User: My target is an E2 ubiquitin-conjugating enzyme from Saliceae: MAASQASLLLQKQLRDLCKNPVDGFSAGLIDETNVFEWSVTIIGPPDTLYEGGFFNAIMSFPQNYPVSPPTVRFTSEVWHPNVYPDGKVCISILHPPGDDPNGYELATERWSPVHTVESIVLSIISMLSSPNDESPANVDAAKQWRENRDEFKKKVSRCVRKSQEMM

The starting design is an 86-residue minibinder: SREEAEERERARMRARVLVLIKKGLAEGKRMSERELEELIAEIRREIAEGKRIAKTSMDLHAVRDLQRLLKLLEIYLERARARARQ

Backbone model:
């Protein structure tokens, strides 16, 4: 069986995460024979609205990784301006170069092959603490964040409870 | 068989991990200092045991989930200690 560049890189990153765990998340393969589909768990950071949440996501890698970015999709309900209603995470480092029709993002902020599973998940954790409401994936959540913070907090609190109960 | 017994042991570990995570996430924020110390000690023992018997990435994923919970509960313990000093 010929191993691709993507497969070898992902196997190394999985081994590295197993040896040197990173605060705030854990990861493993959904199917041990498929290195391109990862299960990721993010525990909501302390001192954020998401504190204590147990959020599951799937990280899916393209065959030409690391040339193209993975997609990240929460399977737990996450109410957040930068998370689409279907769970897809919308942050600049996951956007392919030259695929910004509105020109809102600097080229240096988009996907680069130097990013790893670790750096991506750490960016998502940072996103939970600091929403970017300039180019929202969830317009309703972004509006609540700006204009009705109490309702935003209630929706997030419900997401946190649901994430704890689904186990 | 021996292989079946070992897999049953790992499955039981994964089940215990889920119980601990559910308890810590649902209750940990409001636990007393003593309750948190007891839970943290139990979690540390489960992490050590999980590392010893884990075989698949799913086994290790469960152990890593406990490690993440442990860090959160240590913060809750500091909060509980601060309340007790008041």
């Amino acid at each position: 069986m010929a191993a691709s560049q993507a497969s070898l890189l992902l196997q190394k990153q999985l081994r590295d995460l197993c040896k040197n765990p990173v605060d705030g998340f854990s990861a493993g393969l959904i199917d041990e024979t498929n290195v391109f589909e990862w299960s990721v768990t993010i525990i909501g950071p302390p001192d954020t609205l998401y504190e204590g949440g147990f959020f599951n996501a799937i990280m899916s890698f393209p065959q030409n990784y690391p040339v193209s970015p993975p997609t990240v999709r929460f399977t737990s309900e996450v109410w957040h301006p930068n998370v689409y209603p279907d769970g897809k995470v919308c942050i600049s480092i996951l956007h392919p170069p030259g695929d910004d029709p509105n020109g809102y993002e600097l080229a240096t902020e988009r996907w680069s092959p130097v990013h790893t599973v670790e750096s991506i998940v750490l960016s998502i954790i940072s996103m939970l603490s600091s929403p970017n409401d300039e180019s929202p994936a969830n317009v309703d959540a972004a509006k609540q964040w700006r204009e009705n913070r109490d309702e935003f907090k209630k929706k997030v609190s419900r997401c946190v409870r649901k994430s704890q109960e689904m186990m | 068989s021996r292989e079946e017994a070992e897999e049953r042991e790992r499955a039981r570990m994964r089940a215990r991990v889920l119980v601990l995570i559910k308890k810590g996430l649902a209750e940990g924020k409001r636990m007393s200092e003593r309750e948190l110390e007891e839970l943290i000690a139990e979690i540390r023992r489960e992490i050590a045991e999980g590392k010893r018997i884990a075989k698949t990435s799913m086994d290790l994923h469960a152990v890593r989930d406990l490690q993440r919970l442990l860090k959160l509960l240590e913060i809750y313990l500091e909060r509980a200690r601060a309340r007790a000093r008041q």

How does it sit on the target?

Model: Binder helix 3 lies across the target's strands, near Ser26, Thr41, Ile43 and Phe54, and reaches target loops at both ends. Helix 1 rests against target Phe54, Gln164 and Met167. All structures and binding changes here come from computational predictions for each variant, not from measurements.

User: True or false: K71L+L72E weakens binding.

Model: True, predicted binding is far weaker. In the parent's helix 3, Lys71 forms a salt bridge with target Asp23, and Leu72 grazes target Ile43, Pro46 and Gly52. The candidate cannot be placed reliably. Losing the bridge or putting a charge beside nonpolar residues could be responsible. The starting design remains the parent.

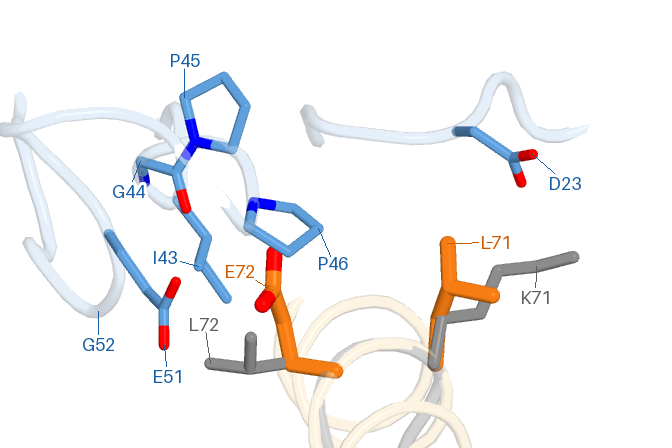
K71L+L72E is overlaid on the parent's pose near target Asp23, Ile43 and Pro46, with old side chains gray, new ones orange and target residues blue. These views use one predicted model apiece and draw its polar contacts as dashes; some don't hold up in repeat predictions, and the text doesn't count them.

User: If the parent acquires R68L, which way does binding move?

Model: Sharply upward, in the prediction. Arg68, midway along helix 3, hydrogen-bonds to the backbone of target Val22 and Phe25. Leucine gives that up and nestles against target Gly24, Phe25, Ser26 and Phe54, suggesting that this patch prefers compact nonpolar packing to a long, charged side chain. This candidate becomes the parent.

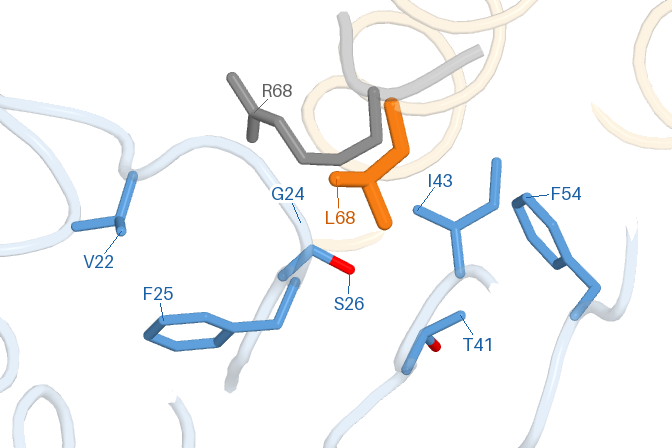
R68L is shown with target Gly24, Phe25, Ser26 and Phe54.

User: Summarise what R79I does to binding.

Model: Greatly reduced predicted binding, so Arg79 stays. From helix 3 it forms salt bridges with target Asp47 and Glu51. The candidate has no dependable pose, plausibly because isoleucine cannot pair with that acidic loop.

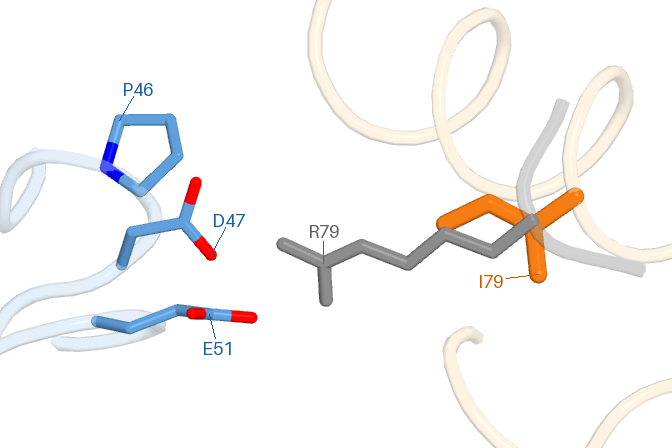
R79I is shown with target Pro46, Asp47 and Glu51.

User: Does L72M bind more tightly or more loosely than the parent?

Model: Neither; it is predicted to bind about as well. Leu72 rests on target Ile43, and the similarly nonpolar methionine also reaches target Gly52, without evident benefit. Leucine stays.

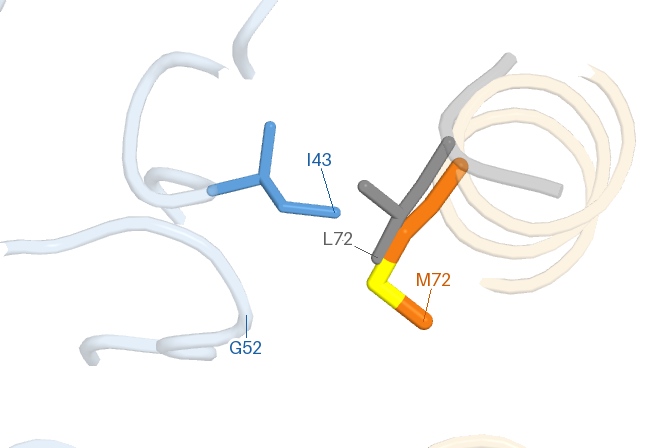
L72M is shown with target Ile43 and Gly52.

User: True or false: S57K+L68Y weakens binding.

Model: True, computed binding falls steeply, and the parent stands. Ser57, at the start of helix 3, hydrogen-bonds to target Glu32 and the backbone of target Leu29, while Leu68 covers the patch around target Phe25. Either larger replacement might crowd its site, but there is no trustworthy pose to check.

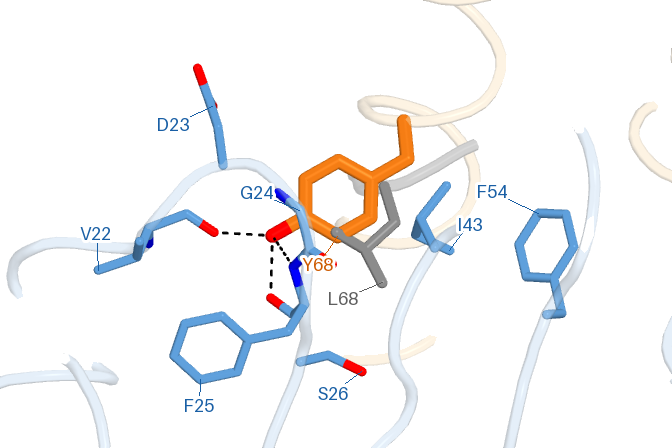
L68Y is shown with target Gly24, Phe25, Ile43 and Phe54.

User: Suppose the parent gains A26R+L69V. Where does binding go?

Model: Strongly upward, as modelled. Neither original residue touches the target steadily. On helix 1, Arg26 now hydrogen-bonds to the backbone of target Gln164 and Glu165, while Val69 on helix 3 only brushes target Ile43 and Phe54. Arginine's long reach to backbone carbonyls is a plausible explanation, though neither substitution is tested alone. Both carry forward.

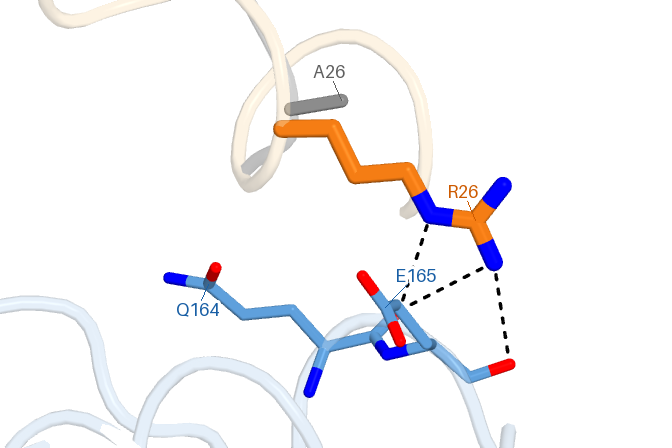
A26R is shown with target Gln164 and Glu165.

User: Sum up the effect of R64H+I75L.

Model: Enhanced predicted binding. On helix 3, Arg64 contacts target Ser26 and the Ala27 backbone, whereas His64 lies against target Cys18 and Pro21, which may suit its flat ring. Leu75 meets target Pro46 as isoleucine does. The credit belongs to the pair, and this candidate becomes the parent.

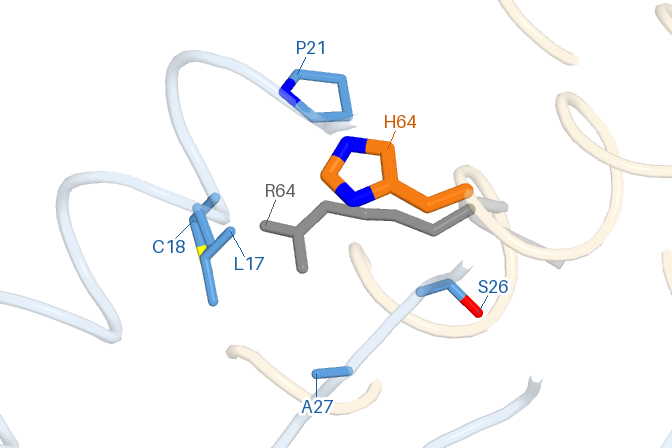
R64H is shown with target Cys18, Pro21, Ser26 and Ala27.

User: Is H61Q+D65N tighter or looser?

Model: Neither; expected binding is about level. On helix 3, His61 and Asp65 each hydrogen-bond to target Ser26 and Thr41. Gln61 bonds to target Ser26 and Ser39, and Asn65 to target Ser26, so amides seem adequate partners for these hydroxyls. The parent stays.

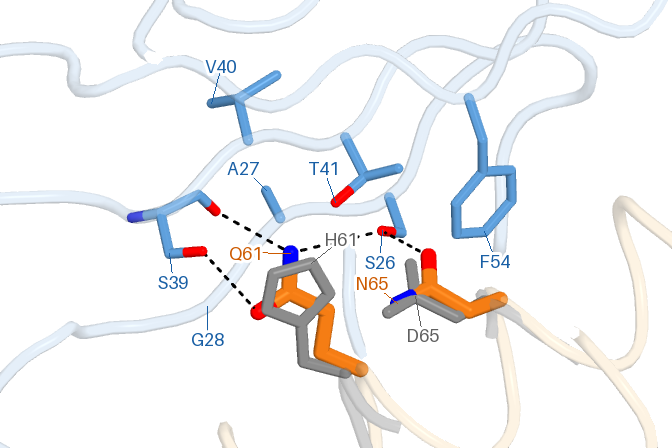
H61Q+D65N is shown with target Ser26, Ser39, Thr41 and Phe54.

User: True or false: L25I+D65E makes a weaker binder.

Model: False; predicted binding barely shifts. On helix 1, Ile25 keeps leucine's contacts with target Phe54, Gln164 and Met167. The longer Glu65 retains the hydrogen bond to target Thr41 but not Ser26. Both preserve the side chain's character, and neither carries forward.

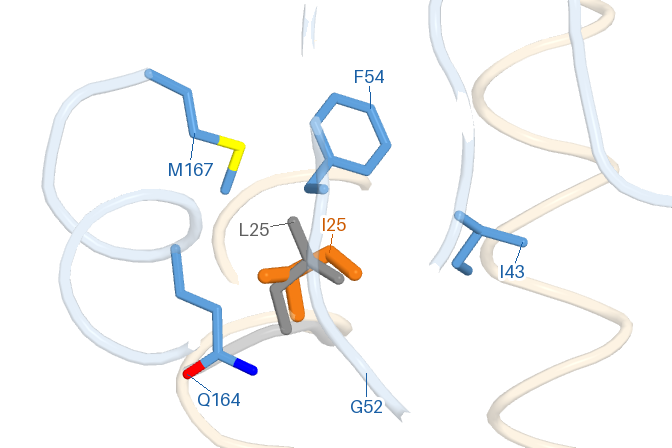
L25I is shown with target Phe54, Gln164 and Met167.

User: With R26Q+D65N, which way would binding move?

Model: Probably nowhere; the prediction stays flat. Gln26 keeps arginine's bond to the backbone of target Gln164, though not Glu165, and Asn65 still bonds to target Thr41. Hydrogen bonding may matter more than charge at these positions. The parent is unchanged.

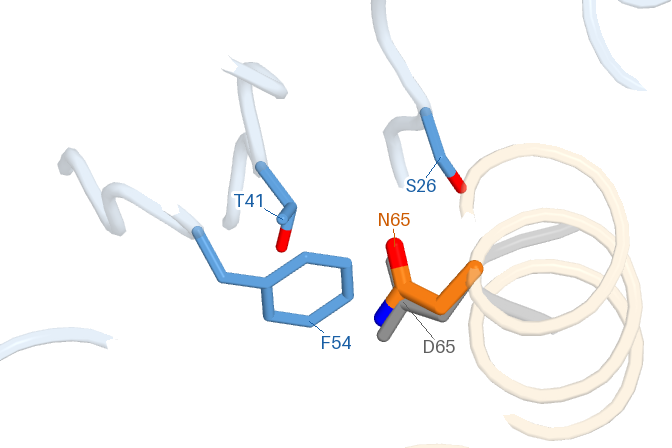
D65N is shown with target Ser26, Thr41 and Phe54.

User: What is the consequence of H61Q+L75T?

Model: Essentially unaltered binding, as computed. Gln61 preserves histidine's packing and its bond to target Ser26, while the smaller Thr75 only skims target Pro46, where leucine makes steady contact. That contact appears dispensable here. The parent stays.

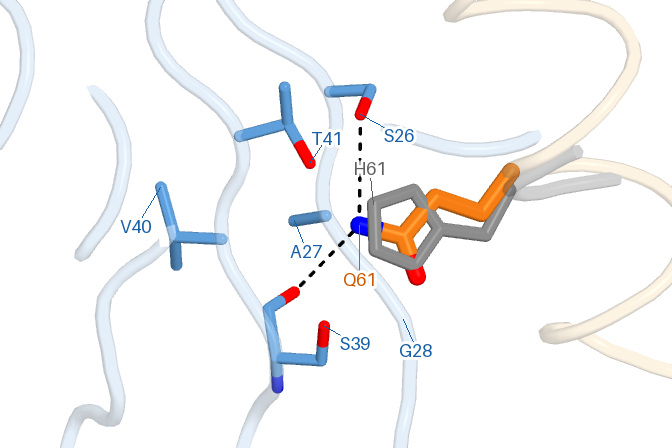
H61Q is shown with target Ser26, Ala27, Gly28 and Ser39.

User: Does L68A+L75A hold the target more tightly or more loosely?

Model: More loosely, by prediction, so both leucines stay. Leu68 touches target Gly24, Phe25, Thr41, Ile43 and Phe54, of which alanine reaches only Gly24. Ala75 still meets target Pro46. An underfilled patch at binder position 68 is the likely cost, although the pairing leaves that unproven.

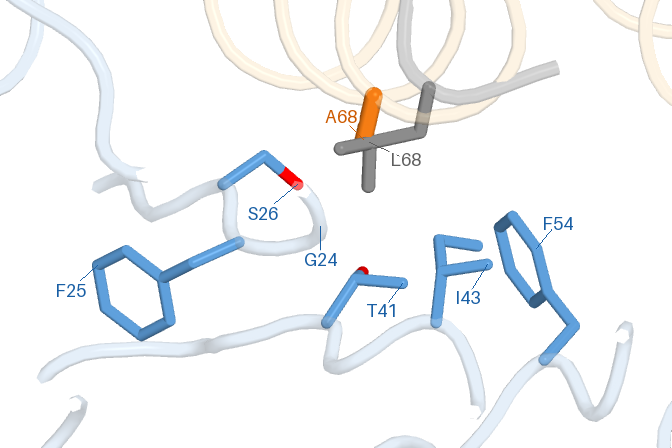
L68A is shown with target Gly24, Phe25, Ile43 and Phe54.

User: True or false: L25I+D65I weakens binding.

Model: True, modelled binding is weaker, and the parent stands. Ile25 keeps leucine's partners. Ile65 lies against target Thr41, Phe54 and Met167 but cannot make aspartate's hydrogen bonds. Since L25I is tolerated alongside D65E, the loss points to position 65 needing a polar group.

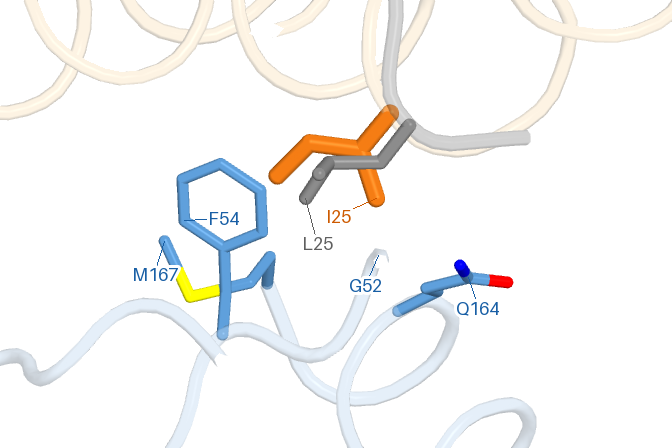
L25I is shown with target Gly52, Phe54, Gln164 and Met167.

User: If the parent takes on L68F+V69M, where does binding head?

Model: Far downward, in the prediction. Phe68 covers much of leucine's patch and extends to target Asp23, while Met69 loosens valine's contact with target Phe54. Binder Arg26 also loses its bonds to the target backbone. The added bulk may shift the binder, but neither substitution can be singled out. Both are dropped.

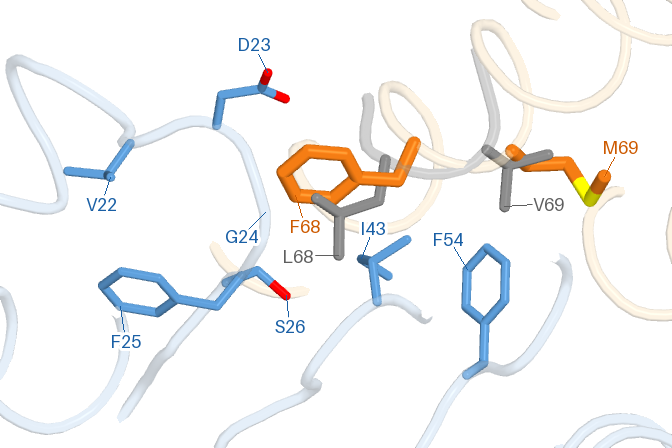
L68F+V69M is shown with target Asp23, Phe25, Ile43 and Phe54.

User: Summarise the effect of T56R.

Model: Little change in expected binding. In the loop before helix 3, threonine and arginine both lean on target Glu32, and no salt bridge appears despite the opposite charges. Thr56 stays.

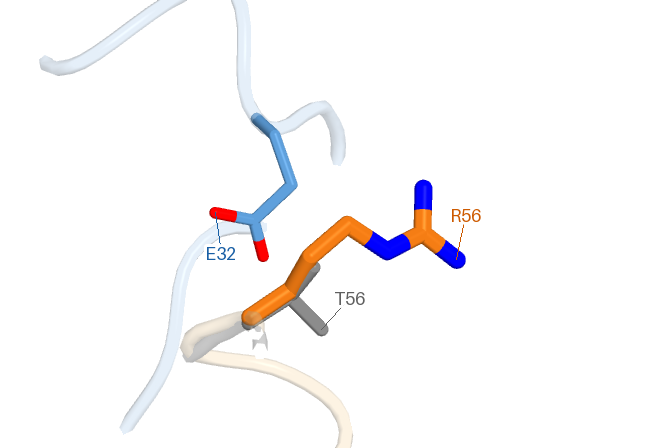
T56R is shown with target Glu32.

User: Is L60Y+H61S tighter or looser than the parent?

Model: Neither; computed binding is similar. On helix 3, Tyr60 touches target Cys18 as leucine does. Ser61 loses histidine's hydrogen bonds and most of its packing, while binder His64 gains contacts with target Cys18 and Ser26. The contacts do not clearly explain why the loss costs so little. The parent stays.

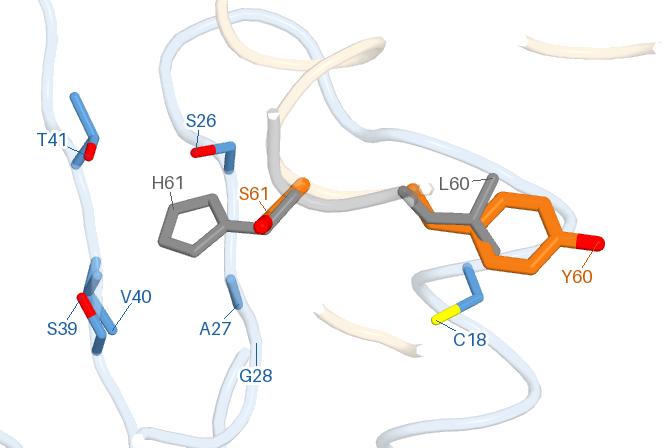
L60Y+H61S is shown with target Cys18, Ser26, Gly28 and Thr41.

User: Which design ranks best overall?

Model: The one carrying A26R+R64H+R68L+L69V+I75L, predicted to bind far better than the start: SREEAEERERARMRARVLVLIKKGLREGKRMSERELEELIAEIRREIAEGKRIAKTSMDLHAVHDLQLVLKLLELYLERARARARQ

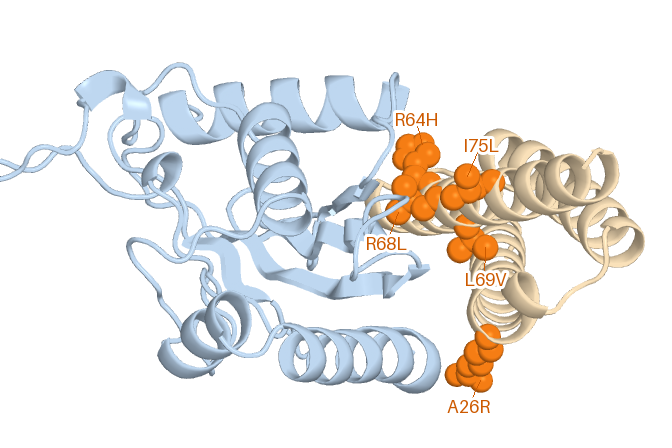
The final complex shows the target in pale blue and the binder in pale orange, with side chains that differ from the start as orange spheres.

User: What does this target want from a binder?

Model: The predictions favor a nonpolar centre with polar anchors around it. The clearest preferences on the binder are leucine at 68, over target Gly24, Phe25 and Phe54, and arginine at 79, beside target Asp47 and Glu51.

Paired substitutions suggest a hydrogen-bonding residue at binder position 65 (aspartate, asparagine or glutamate) and a long hydrogen-bond donor at 26 (arginine or glutamine). Binder Val69 is favored together with Arg26, and His64 together with Leu75. Nonpolar side chains at 25 and 72 extend the packing, while 56, 60, 61 and 75 show some latitude.

The predictions disfavor arginine at 68 and isoleucine at 65 or 79. On the less certain evidence of combined substitutions, they also argue against alanine or aromatic rings at 68, lysine at 57, methionine at 69, and replacing Lys71 while putting an acid at 72.